# Nanobody variants against a bacterial DUF86 domain-containing protein

Target, a bacterial DUF86 domain-containing protein: MLRDSATLLDMLKAARLAVEFREGMDKGAFLNDPKTQSAILHQLLVLGEAAKRLSQEFREQHQKILWKKITGMRDKLIHEYDNVDLDEVWKTARSDIPRLIKQLEPLAPSKEENEP

Starting nanobody, numbered sequentially along the chain: ELQLVESGGGLVQAGGSLTVSCAASGRTSDIFYMGWSRQAPGKERELVAGIFNDGNIAYADTVKGRFTISRDNAKNTLYLQMNSLKPEDTAMYYCAALLYETPTRLYPYWGQGTQVTVSG

Predicted structure:
């Protein structure tokens, strides 16, 4: 059985990195920094991939979390021919990801519980 | 316009190795990301591996340690070296790229795919 707890930790790691890469930057700086754009988009892709690995039962039990929004960037790269708007990437990293972290933290095992 | 052409797919025994390639032509200077996705019959398409223009690489967990992505910028060719192949790696492998269409907008391009079949 694939464990949702391990997947939640992967999601938190990717989400925290996306916030970290944005820190200290305004939108104008982001739009002029391809390296930061790449770093953030990479983590959003990792996050969306991890969210797809969560069991359907887990996602149904936590519907306050907007799962489709989380997976949307992955879907644009994998399934859809929609373009990627860097303004939207910025809004996601600035607003949606910090909210997601707060929603996921109480659902994930603590580091103390998982370390020997 | 960007064109992506995959090659190198085929039939291979479990435990074997195979390299697939993706040749990019056209607007290659605007590439932000190139990567591989795969789709097995009856399954959703999934990320396999990707490489961003800053050199960051992402791998799916199911292929980490077995697959290696690389890019030859001089030839505009993306490679996926697949080792220790398993029957569950059987899929159509698609090359994908994201390009800057404007300074703030990325547009996806996809190849037609190359079939990889792993027999046990």

Nothing here is measured; all structures and effects on binding are model predictions.

## 1. Y33->R, T104->M

Binder Y33 in CDR1 grazes target L45, while T104 in CDR3 rests on target L31 and pairs backbones with target L86. The mutant is predicted to bind less avidly than the starting design, which remains the template, the best design so far. It has no reliable modelled pose, so contacts cannot explain the loss.

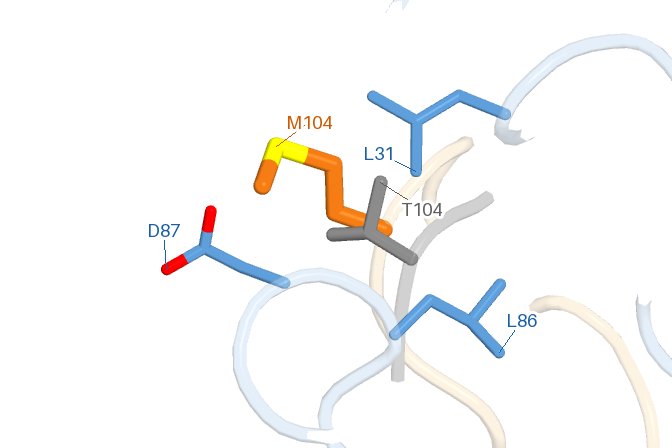
T104->M beside target L31, L86 and D87, with the old side chain gray, the new one orange and target residues blue. The close-ups each come from a single predicted structure, whose polar contacts are dashed; the description keeps to bonds found in a majority of the models.

## 2. F52->Y, P103->M, L106->F

Binder F52 in CDR2 lies against target S38, L41 and H42. In CDR3, P103 brushes target L31 and L86, and L106 meets target V84 through packing and a backbone hydrogen bond. This binder is a far weaker predicted hit than the template. Its placement is uncertain, and the three effects cannot be separated.

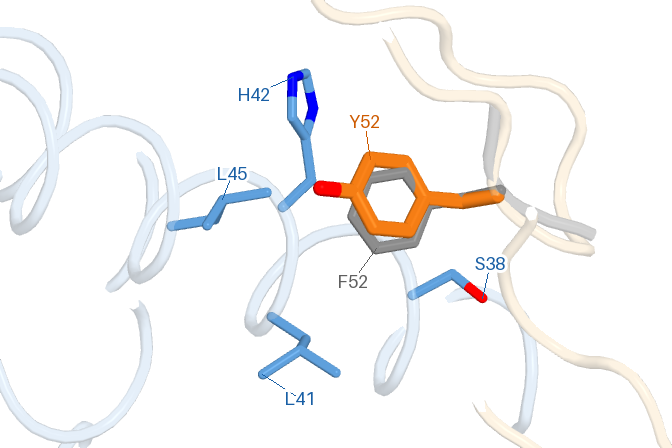
F52->Y laid onto the template's pose, with target S38, L41, H42 and L45.

## 3. F32->E, T104->A, P108->L

Binder F32 in CDR1 covers target Q37, S38 and L41. In CDR3, T104 contacts target L31 and L86, and P108 sits against target loop residues Y81 and D82. Predicted affinity falls sharply relative to the template. No dependable pose emerges, though trading a packed ring for a charge may contribute.

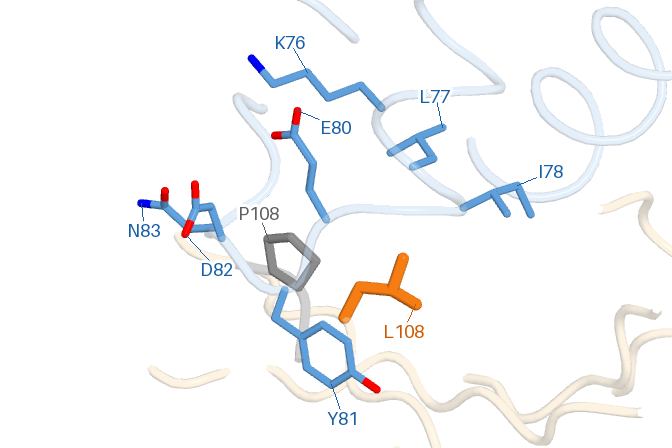
P108->L near target L77, Y81 and D82.

## 4. L106->W

Binder L106 leans on target strand residue V84, and their backbones share a hydrogen bond. Following L106->W, the binder is expected to bind much less tightly than the template. The model cannot place it with confidence. Tryptophan may be too bulky to fit while the backbones stay paired.

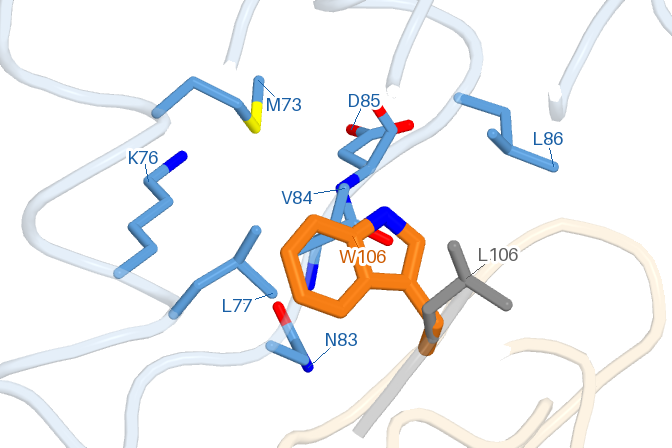
L106->W laid onto the template's pose, with target M73, L77, V84 and L86.

## 5. F52->V, P103->N, P108->Y

Binder F52 covers target S38, L41 and H42, P103 skims target L31 and L86, and P108 contacts target Y81 and D82. Modelling suggests far poorer binding than the template's, with no settled pose. Losing an aromatic ring and two loop-stiffening prolines could each matter.

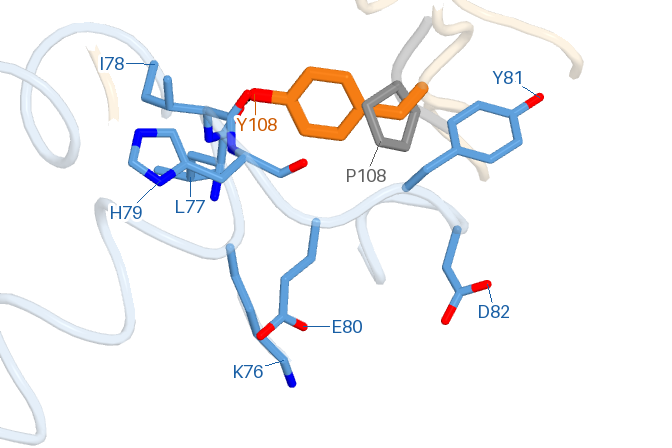
P108->Y near target E80, Y81 and D82.

## 6. I57->H, L106->F

Binder I57 in CDR2 lightly touches target H42, and L106 lies against target V84. The mutant is predicted to bind far less avidly than the template. Its contacts are unresolved, but the result echoes mutant 4, hinting that an aromatic ring fits poorly at binder position 106.

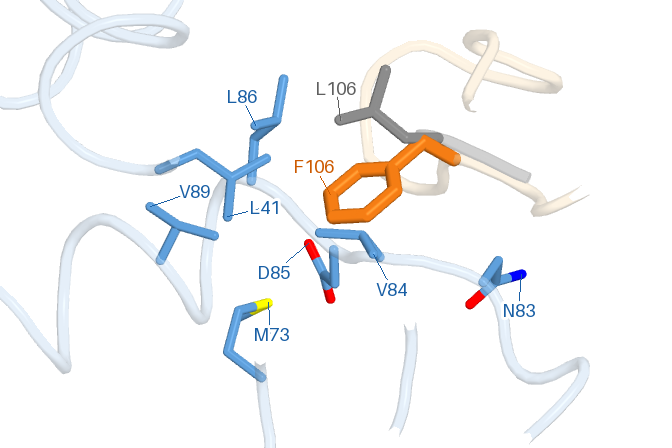
L106->F laid onto the template's pose, with target L41, M73, V84 and L86.

## 7. P108->Q

Binder P108, late in CDR3, rests against target Y81 and D82. The binder with P108->Q is a stronger predicted hit and becomes the template. Q108 hydrogen-bonds to the backbone of target L77, and binder L98 gains contact with target V84. The benefit probably comes from the amide, which can donate a hydrogen bond where proline cannot.

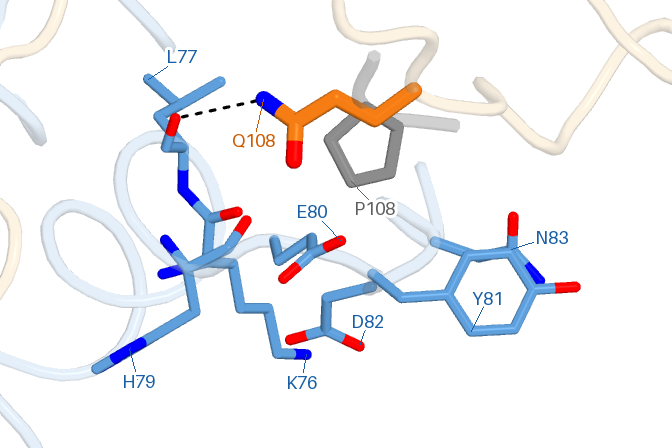
P108->Q with target K76, L77, Y81 and D82.

## 8. F52->D

In this template, binder F52 spans target helix residues S38, L41, H42 and L45. With F52->D, computed affinity drops steeply, and no pose is trustworthy. A short, charged aspartate likely cannot replace the ring's broad nonpolar contact.

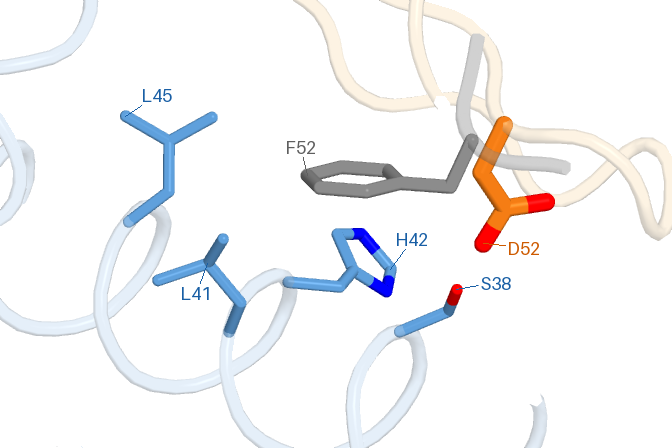
F52->D laid onto the template's pose, with target S38, L41, H42 and L45.

## 9. L98->I, P103->G

In the binder's CDR3, L98 nestles against target L77 and V84, while P103 grazes target L31 and L86. Following these substitutions, the binder is expected to bind far less tightly than the template. The pose is uncertain. Isoleucine's branching near the backbone or glycine's flexibility could disturb the loop.

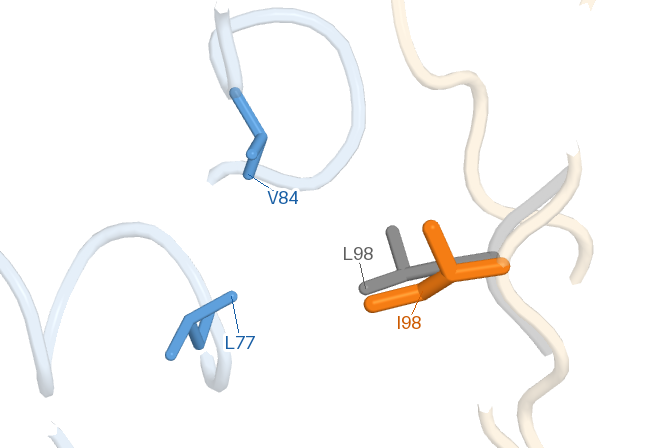
L98->I with target L77 and V84.

## 10. F52->S, I57->G

Binder F52 lies on target S38, L41, H42 and L45, and I57 makes a backbone hydrogen bond to target H42. Modelling suggests much poorer binding than the template's. No clear pose results, but trimming two large hydrophobic side chains plausibly costs CDR2 both contact and shape.

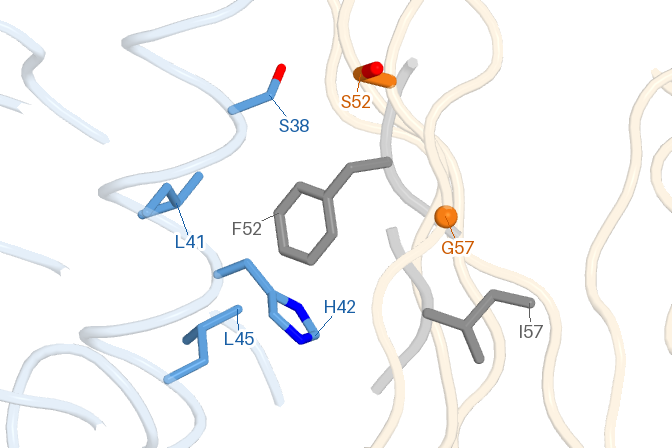
F52->S and I57->G with target S38, L41, H42 and L45.

## 11. L98->W

Binder L98 makes hydrophobic contact with target L77 and V84. The L98->W mutant is predicted to bind less avidly than the template. W98 keeps both contacts and reaches target K76, but binder Q108 loses its hydrogen bond to the backbone of target L77. The larger ring may displace a bond worth more than the added packing.

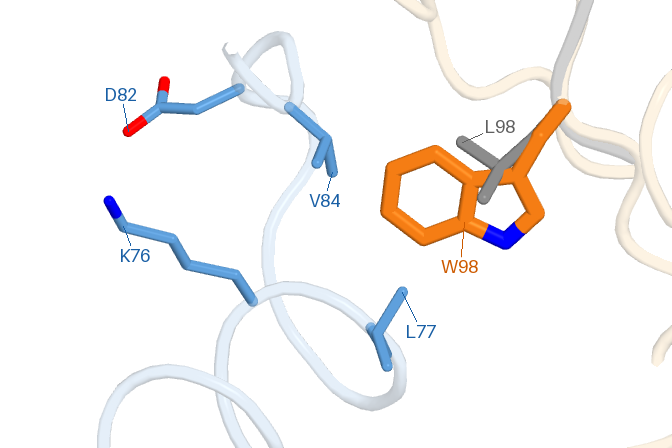
L98->W with target K76, L77, D82 and V84.

## 12. F32->T, A58->V, L106->Y

Binder F32 covers target Q37, S38 and L41, A58 in CDR2 just reaches target H42 and L45, and L106 pairs with target V84. This binder is a much weaker predicted hit than the template and lacks a reliable pose. Another ring at 106 and the loss of one at 32 are both plausible causes.

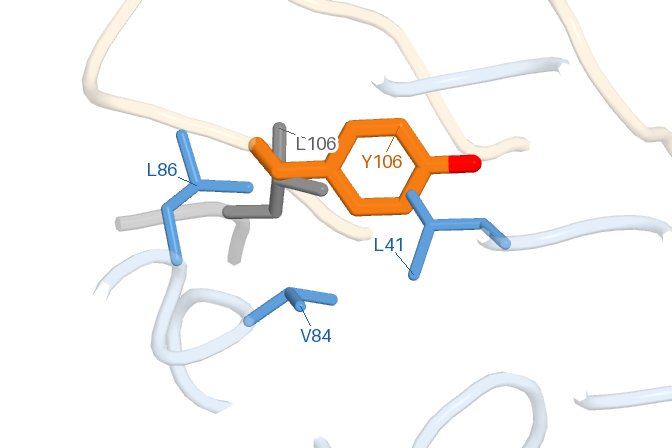
L106->Y with target L41, V84 and L86.

## 13. F52->I

Binder F52 sets its ring against target S38, L41, H42 and L45. With F52->I, predicted affinity is greatly decreased relative to the template, and the placement is uncertain. Isoleucine is also hydrophobic, so the site seems to need phenylalanine's flat shape or reach as well.

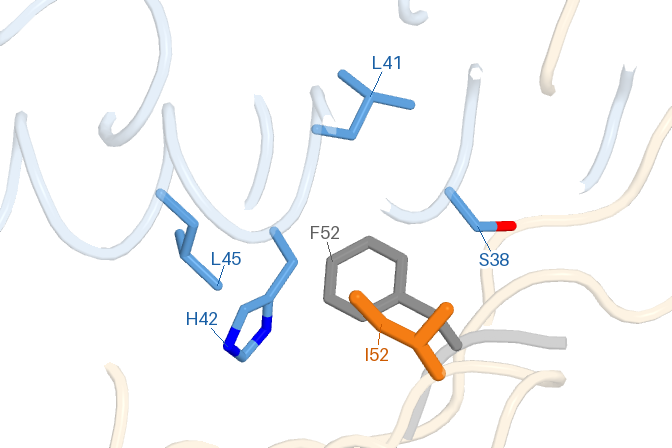
F52->I with target S38, L41, H42 and L45.

## 14. A58->T, Y100->G, E101->Q

Binder A58 brushes target H42 and L45. In CDR3, Y100 hydrogen-bonds to target Q37, and E101 has no consistent partner on the target. Following these substitutions, the binder is expected to bind less tightly than the template. The new contacts are unresolved, though glycine has no side chain to take over from Y100.

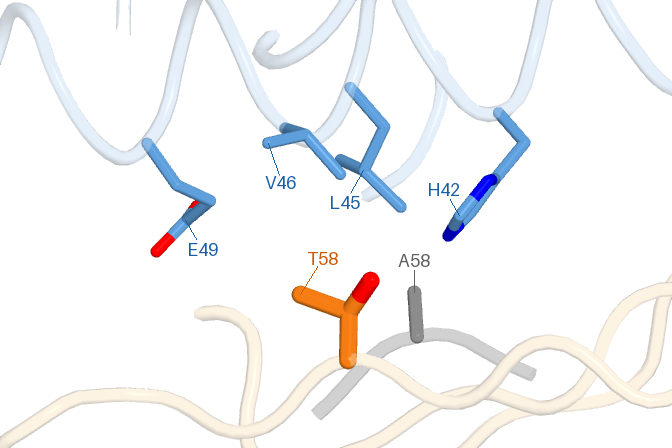
A58->T with target H42, L45, V46 and E49.

## 15. F52->Y, Y107->M

Binder F52 contacts target S38, L41, H42 and L45, and Y107 in CDR3 rests on target N83. Modelling suggests far poorer binding than the template's, without a firm pose. Mutant 2 also carries F52->Y, so the added hydroxyl may fit badly, but neither mutant isolates it.

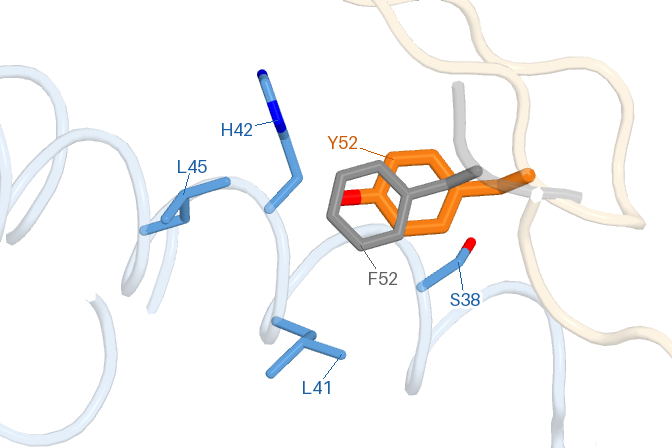
F52->Y with target S38, L41, H42 and L45.

## 16. F32->T, R105->P

Binder F32 sits on target Q37, S38 and L41, and R105 in CDR3 forms a salt bridge with target D85. The mutant is predicted to bind much less avidly than the template and cannot be placed reliably. Threonine may cover too little of the helix, while proline removes a charge and could distort the neighbouring backbone pairing.

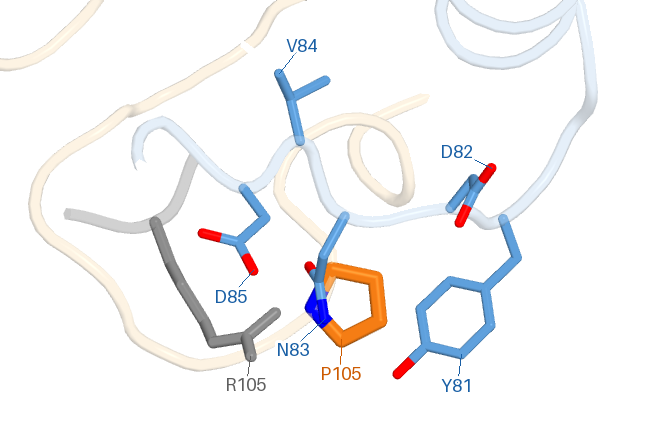
R105->P laid onto the template's pose, with target N83, V84 and D85.

## 17. P103->M, L106->I

Binder P103 skims target L31 and L86, and L106 packs and pairs backbones with target V84. This binder is a far weaker predicted hit than the template, with no dependable pose. Either leucine's exact shape or proline's rigidity may be needed.

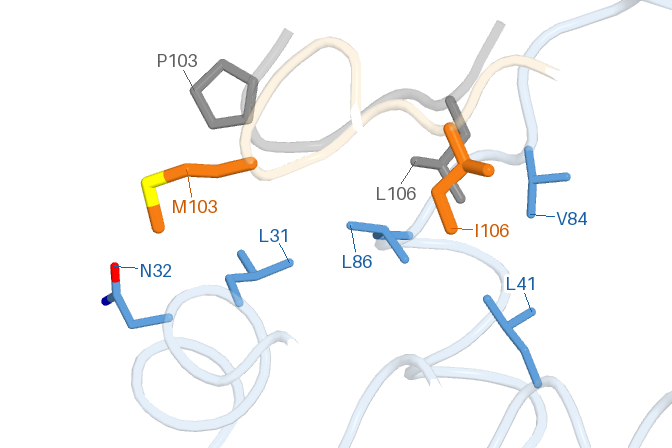
L106->I and P103->M with target L31, L41, V84 and L86.

## 18. A58->Y, Y107->S

Binder A58 makes only glancing contact with target H42 and L45, and Y107 lies against target N83. Predicted affinity increases greatly, and this mutant becomes the template. Y58 packs against target L45 and E49 and hydrogen-bonds to the latter. S107 hydrogen-bonds to target N83, while binder W110 loses contact with target H79. Tyrosine probably fills space that alanine leaves empty, although neither substitution is tested alone.

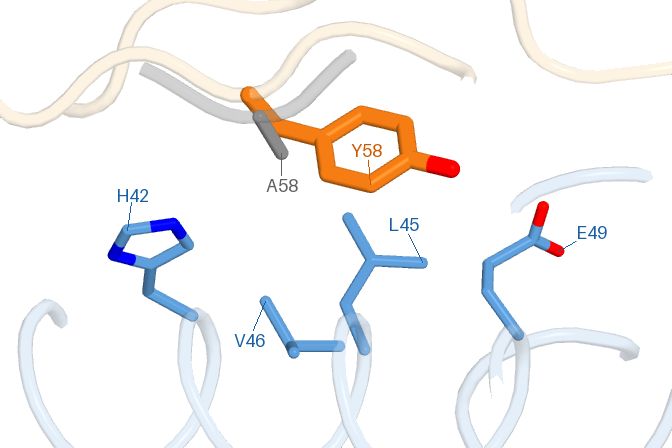
A58->Y with target H42, L45, V46 and E49.

## 19. N53->R, D54->G, Q108->N

In the binder's CDR2, N53 hydrogen-bonds to target S38 and D54 rests against the same residue. Binder Q108 bonds to the backbone of target K76 and L77. Following these substitutions, the binder is expected to bind more tightly than the template, and all three are kept.

Binder R53 only grazes target P34 and S38, but G54 makes a backbone hydrogen bond to that serine. Binder N108 bonds to the backbone of target K76 and E80 and lies against target Y81. Binder N56, L106 and W110 gain contact with target S38, L86 and L77, respectively. Smaller residues at 54 and 108 may let the surfaces settle closer, but the credit cannot be divided.

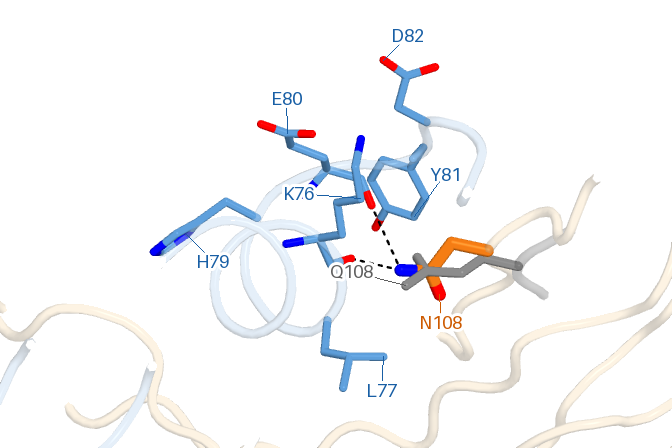
Q108->N with target K76, L77, E80 and Y81.

## What this target wants from a binder

The best design overall carries N53->R, D54->G, A58->Y, Y107->S and P108->N, the last by way of Q108. It has a confidently modelled interface and is predicted to bind far better than the start.

Its sequence: ELQLVESGGGLVQAGGSLTVSCAASGRTSDIFYMGWSRQAPGKERELVAGIFRGGNIYYADTVKGRFTISRDNAKNTLYLQMNSLKPEDTAMYYCAALLYETPTRLSNYWGQGTQVTVSG

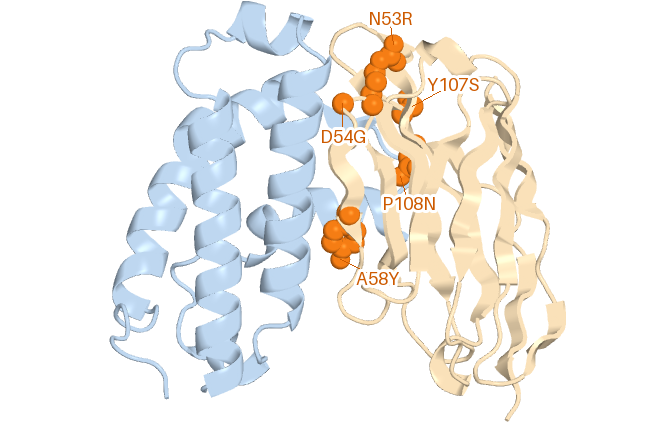
The whole final complex, with the target pale blue, the binder pale orange and side chains that differ from the start as orange spheres.

Along the target helix from Q37 to E49, the predictions favor aromatic binder residues: F32, F52 and Y58, with Y100 bonding to target Q37. The evidence is firmest for F52, where aspartate or isoleucine alone brings a large predicted loss.

In CDR3, they favor leucines at 98 and 106 against target V84, with the backbones of binder T104 and L106 paired to target L86 and V84. Binder position 108 does best with an amide that reaches the target backbone around K76 and L77. Binder G54 and S107 supply hydrogen bonds, though their support comes only from combined substitutions. The binder framework, never varied here, sets L47 and W110 against target L77 and I78, and D61 in a salt bridge with target R53.

The predictions argue against replacing binder F52 or putting tryptophan at 98 or 106. Less directly, they disfavor other rings at 106 and the loss of binder F32, Y100 or P103.